Changing a minibinder against a nitric oxide dioxygenase

The target, nitric oxide dioxygenase from Dictyobacter vulcani: MHQPGTVSSSLHEHVQIGDTLLISAPAGMFTLDTTRTNPVAFIAGGIGLTPLLSMLQTVVKQQPERSAQLVYAVRDHHFHAFAEELQQLAAQNPAISHTIFYENGTEEDIEQKHCDYVGRITEAWLQQHIPADAEVYVCGPRPFMQAMISILLRKGITMENIHYEVFGPALAFSVD

The starting binder, 66 residues long: SDEEGRVIYELKISNKEVLELFKKYTKAADKMAEEEGLSEEDYERAYTYIIVRIIQKMNAPLRVVN

The binder's first strand pairs with the target's strand around Leu21 to Ala25. Its first helix lies against the target's His12, Val15 and Phe82, and its second reaches Met29, Ile47, Gln57 and Phe167. All the structures and outcomes here are computed, not measured. Each trial modifies the parent sequence, meaning the best design so far.

Trial 1 changes Val7 to Phe, Ile8 to Thr and Arg53 to His. With these in place, the binder is predicted to outperform the parent sequence. The two strand positions keep their contacts. In the second helix, His53 still rests on the target's Leu53 and Gln57, but trades arginine's salt bridge with Glu85 for packing and a hydrogen bond. A compact polar ring may suit this spot, though no change is tested alone. All three carry forward.

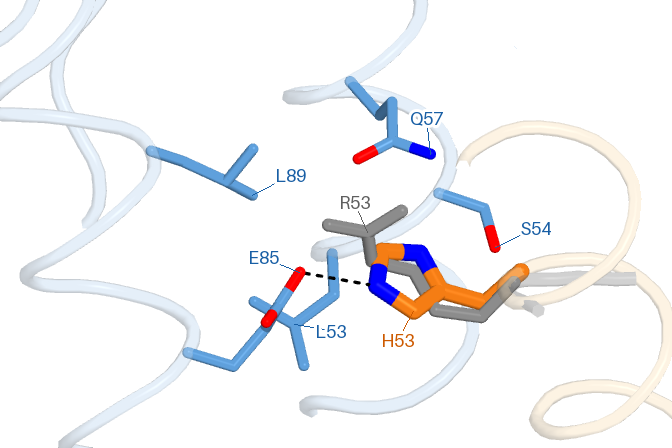
Arg53 to His near the target's Leu53, Gln57 and Glu85, with the old side chain gray, the new one orange and target residues blue. Only one of the repeated predictions is pictured each time, with dashes for its possible hydrogen bonds; the text follows the consensus of the predictions, so the two can differ.

Trial 2 changes Gly5 to Ala, Leu11 to Lys, Asp30 to Ala and Lys57 to Met. Relative to the parent sequence, predicted binding is far worse, and no reliable complex emerges. Alanine cannot reproduce Asp30's hydrogen bond to the target's His12, nor methionine Lys57's salt bridge to its Glu85. Either loss could matter, as could disturbing the strand pairing. The parent sequence stays.

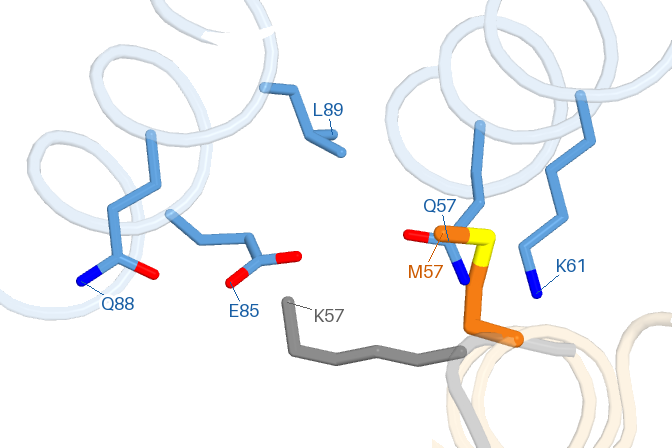
Lys57 to Met, laid onto the earlier pose, near the target's Gln57, Lys61 and Glu85.

Trial 3 changes Tyr9 to Leu and Asp30 to Thr, which is predicted to weaken binding. Leu9 keeps its backbone pairing with the target's Ile23 but no longer reaches Met29. In the first helix, Thr30 touches the target's His12 without hydrogen bonding to it. Lost reach and a lost polar partner are both plausible costs, and neither change is kept.

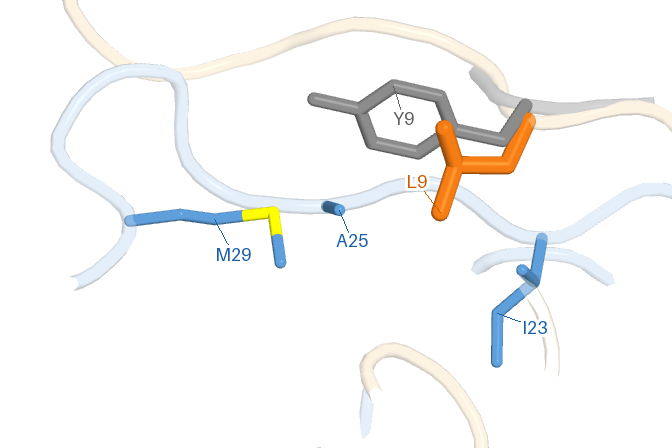
Tyr9 to Leu beside the target's Ile23, Ala25 and Met29.

Trial 4 changes Ala29 to Met and Ala46 to Ser. With this pair, the binder is expected to underperform the parent sequence. Met29 in the first helix gains contact with the target's Ile47, while Ser46 in the second loses the snug fit alanine had there. A hydroxyl may be unwelcome on this greasy patch, or methionine may crowd it. Both are dropped.

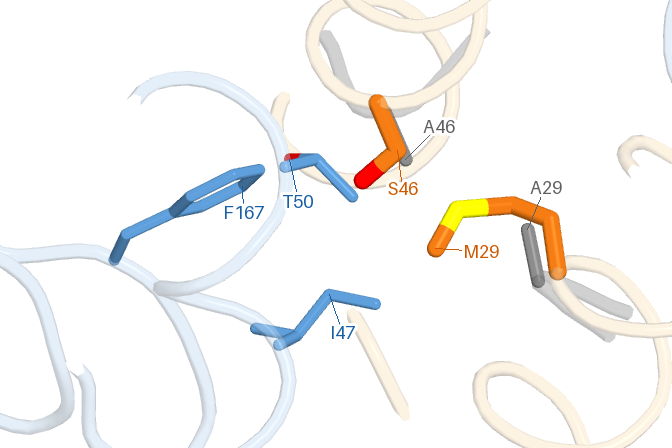
Ala46 to Ser and Ala29 to Met by the target's Ile47, Thr50 and Phe167.

Trial 5 changes Phe7 back to Val, Met32 to Ile, Val52 to Asp and Asn59 to Asp. The variant is predicted to bind better than the parent sequence. Asp59, in a loop, turns a hydrogen bond with the target's Lys61 into a salt bridge, a likely contributor. Ile32 keeps methionine's contacts with the target's Ile47, Phe79 and Phe82 but leaves Gly46. Val7 does what phenylalanine did, and Asp52 only grazes the target. All four join the parent sequence.

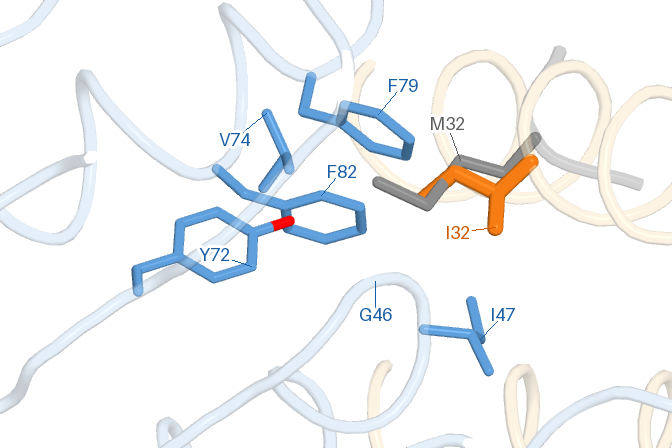
Met32 to Ile among the target's Gly46, Ile47, Phe79 and Phe82.

Trial 6 changes Leu19 to Phe, Glu36 to Ile and Val65 to Ser, weakening the modelled binding. Phe19 covers the same target loop as leucine, Val15 to Ile17. Ile36 gains packing on the target's Ile47, Phe79 and Pro169, and position 65 remains off the interface. The first helix loses some contact with the target's Phe82, but the contacts offer no clear explanation. None is kept.

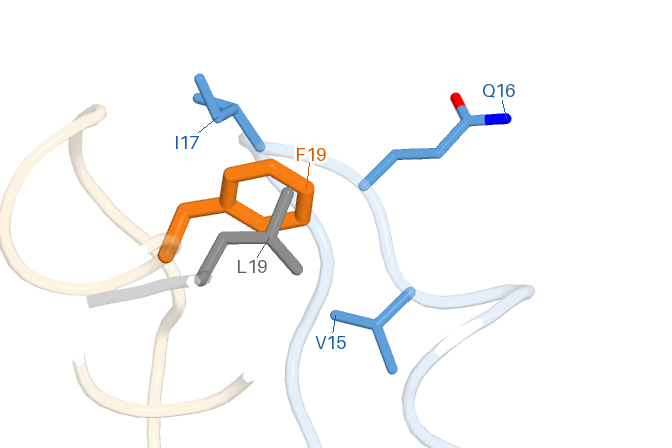
Leu19 to Phe against the target's Val15, Gln16 and Ile17.

Trial 7 changes Tyr43 to Arg, Tyr47 to Leu and His53 to Tyr, all in the second helix. With these in place, the binder roughly matches the parent sequence in predicted binding. Both original tyrosines' hydrogen bonds to the target's Ser8 backbone disappear, and Leu47 shifts to its Val7. Tyr53 preserves the hydrogen bond to the target's Glu85. The Ser8 bonds may be dispensable, unless another change offsets their loss. The parent sequence stands.

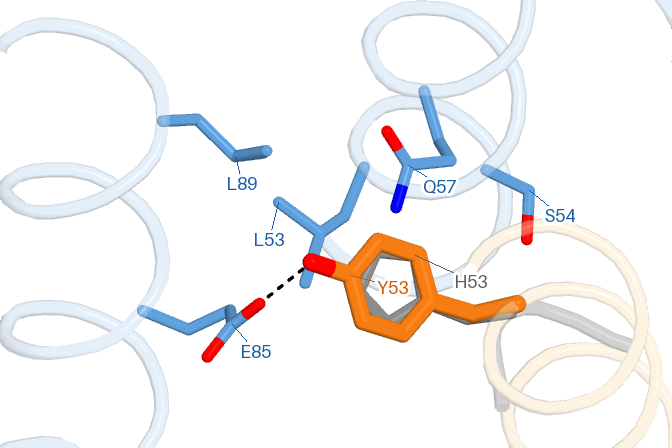
His53 to Tyr near the target's Leu53, Gln57 and Glu85.

Trial 8 changes Arg45 to Tyr and Tyr49 to Phe. Relative to the parent sequence, computed binding is far worse. Both second-helix residues had engaged the target's Glu165, Arg45 through a salt bridge and Tyr49 through a hydrogen bond. Their replacements still pack against the target but make neither bond, and Arg45's hydrogen bond to its Val166 backbone goes too. Leaving that carboxylate beside uncharged rings is probably costly. Both are discarded.

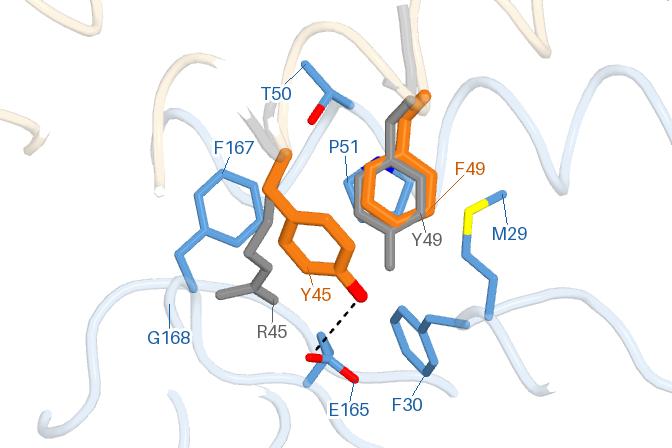
Tyr49 to Phe and Arg45 to Tyr around the target's Met29, Glu165 and Phe167.

Trial 9 changes Tyr9 to Asp, Glu41 to Ile and Gln56 to Trp, which is predicted to weaken binding sharply. Asp9 keeps the strand pairing but puts a charge by the target's nonpolar Ile23. Trp56, in the second helix, packs on the target's Gln57 and Lys61 but gives up glutamine's hydrogen bonds to Ser54 and Thr58. Position 41 makes no lasting contact either way, so the other two are likelier causes. Nothing carries forward.

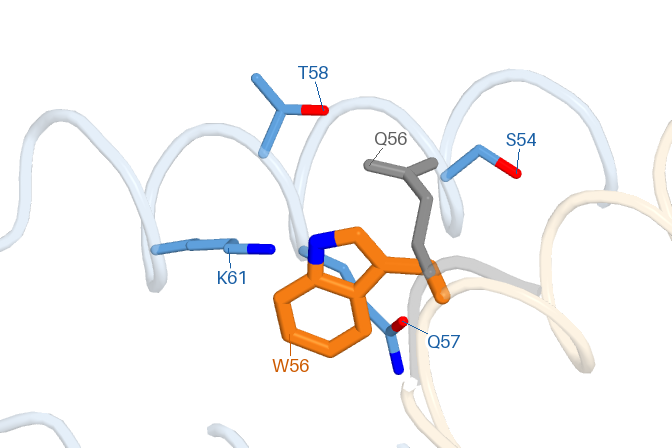
Gln56 to Trp by the target's Ser54, Gln57, Thr58 and Lys61.

Trial 10 changes Arg6 to Leu, Ile32 to Met and His53 to Tyr. So modified, the binder is predicted to perform about as well as the parent sequence. Leu6 loses arginine's hydrogen bonds to the target's Ser24, though the binder's Thr8 picks one up, perhaps compensating. Met32 regains the target's Gly46, and Tyr53 again bonds to its Glu85. These positions seem to allow some latitude, and the parent sequence remains.

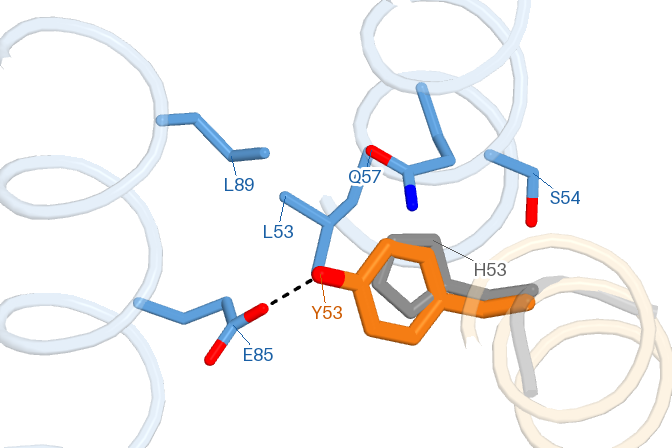
His53 to Tyr alongside the target's Leu53, Ser54, Gln57 and Glu85.

Trial 11 changes Arg6 to Glu, Leu11 to Phe and Gln56 to Met. Predicted binding is worse than for the parent sequence. Glu6 loses the bonds to the target's Ser24, and Phe11 adds contact with its Ile23. Met56 cannot hydrogen bond to the target's Ser54 and Thr58 as glutamine did. Since losing Arg6 was tolerated in trial 10, suspicion leans toward position 56, although the new charge or larger ring could also hurt. None is retained.

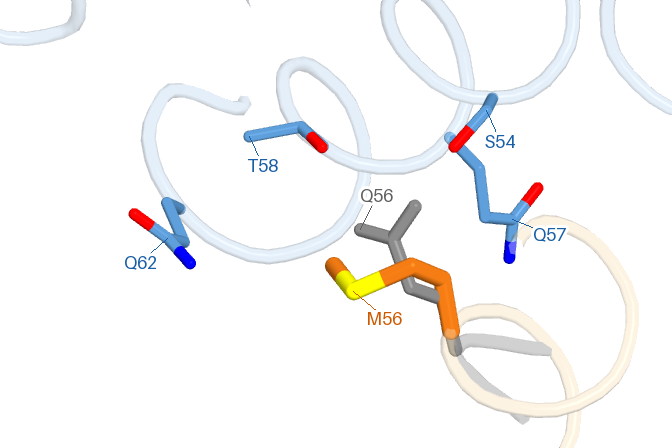
Gln56 to Met by the target's Ser54, Gln57 and Thr58.

Trial 12 changes Lys12 to Asp and Glu44 to Leu, strengthening predicted binding. On the strand, Asp12 hydrogen bonds to the target's Thr20, which lysine only brushed. In the second helix, Leu44 settles on the target's Val7, where glutamate had no lasting contact. Each plausibly helps by matching its neighbor's chemistry. The binder's Tyr49 loses its bond to the target's Glu165 despite the gain, pointing to Arg45 as the larger loss in trial 8. Both changes carry forward.

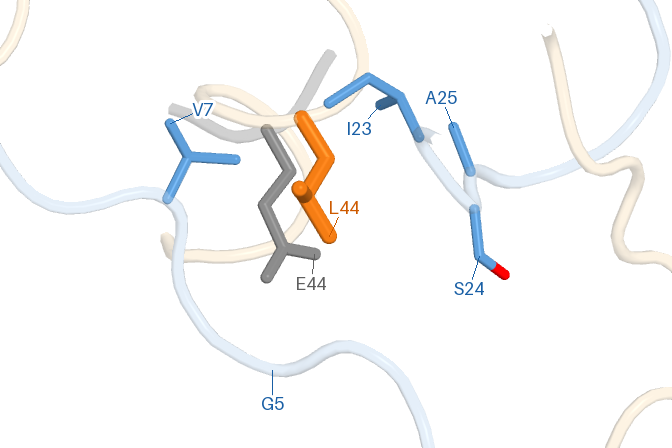
Glu44 to Leu near the target's Val7, Ile23 and Ala25.

Trial 13 changes Tyr43 to Arg, Ala46 to Leu and His53 to Tyr. With these in place, the binder is expected to underperform the parent sequence. Arg43 loses touch with the target, and Tyr53 loses the hydrogen bond to its Glu85. Leu46 reaches beyond the target's Ile47 to Thr50 and Phe167, while nearby binder residues Leu38 and Asp42 lose contacts. The other two changes appeared in the neutral trial 7, so crowding by leucine is a reasonable guess. All are dropped.

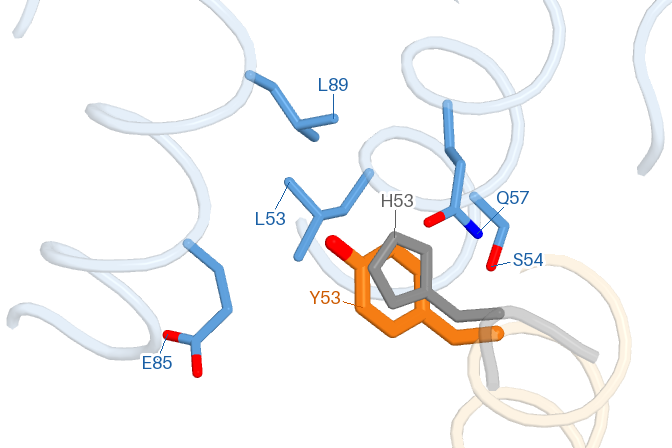
His53 to Tyr next to the target's Ser54, Gln57 and Glu85.

Trial 14 changes Phe22 to Trp, Thr26 to Leu, Tyr49 to Ala and Ile51 to Lys. Against the parent sequence, modelled binding is far worse, with no dependable placement on the target. Alanine removes the ring that spanned the target's Met29, Thr50, Pro51 and Phe167. Lysine brings a charge where isoleucine met its Ile23, and tryptophan adds bulk by its Val15 and Leu21. Any of these could disrupt the nonpolar packing. The parent sequence stays.

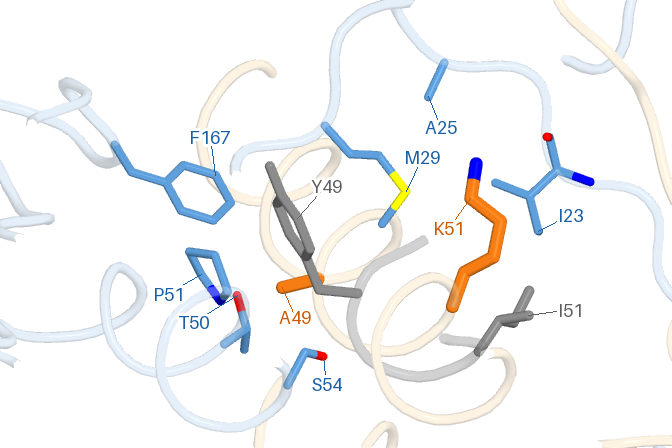
Tyr49 to Ala and Ile51 to Lys, laid onto the earlier pose, near the target's Ile23, Met29, Pro51 and Phe167.

Trial 15 changes Glu41 to Asp, Thr48 to Val and Ile55 to Ala, all in the second helix, and is predicted to strengthen binding. Valine replaces threonine's hydroxyl with a methyl, keeping contact with the target's Ile23 and adding Met29. That better nonpolar match is the most visible explanation, since Asp41 meets the target's Pro26 just as glutamate did and position 55 stays clear of the target. All three are kept.

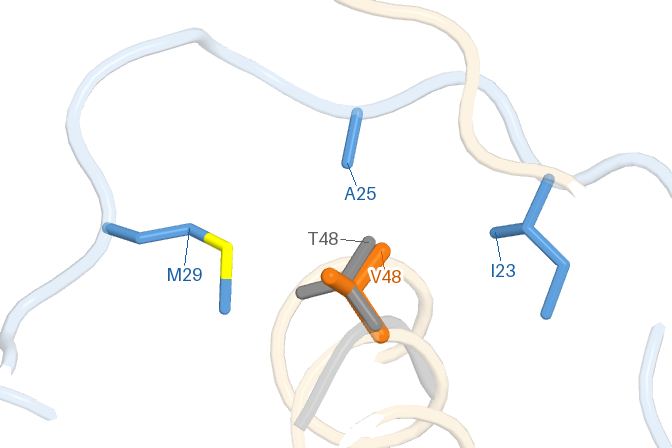
Thr48 to Val against the target's Ile23, Ala25 and Met29.

This gives the best design overall, predicted to bind far better than the start, with a confidently modelled interface: SDEEGRVTYELDISNKEVLELFKKYTKAADKIAEEEGLSEDDYLRAYVYIIDHIAQKMDAPLRVVN

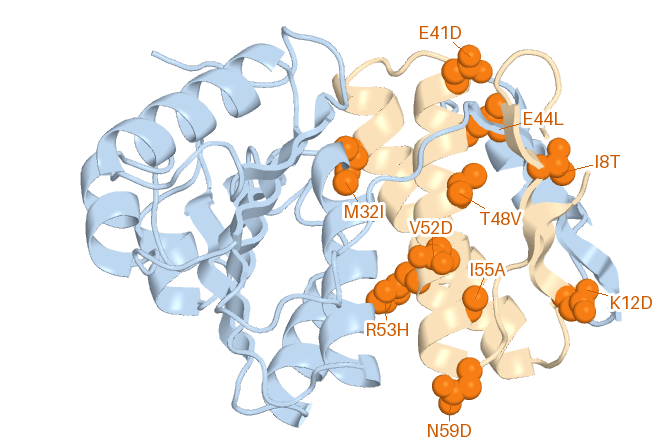
The final complex, with the target pale blue, the binder pale orange and side chains that differ from the start as orange spheres.

Because changes came in groups, lessons about single positions are inferences. The predictions favor a binder strand, Gly5 to Ile13, paired with the target's backbone, with Asp12 bonding to the target's Thr20. They favor nonpolar packing from binder Leu44, Val48 and Ile51 around the target's Ile23, Ala25 and Met29, with tyrosines at binder positions 9 and 49. Binder Phe22 covers the target's Val15 and Leu21, while Ile32 and a small Ala46 meet its Ile47.

Around that core, the predictions favor matched polar partners: binder Arg45 for the target's Glu165, Asp30 for His12, Gln56 for Ser54 and Thr58, His53 and Lys57 for Glu85, and Asp59 for Lys61. They disfavor charges beside the target's Ile23, a polar or bulky residue at binder position 46, and trading the polar bonds of binder Arg45 or Gln56 for packing alone.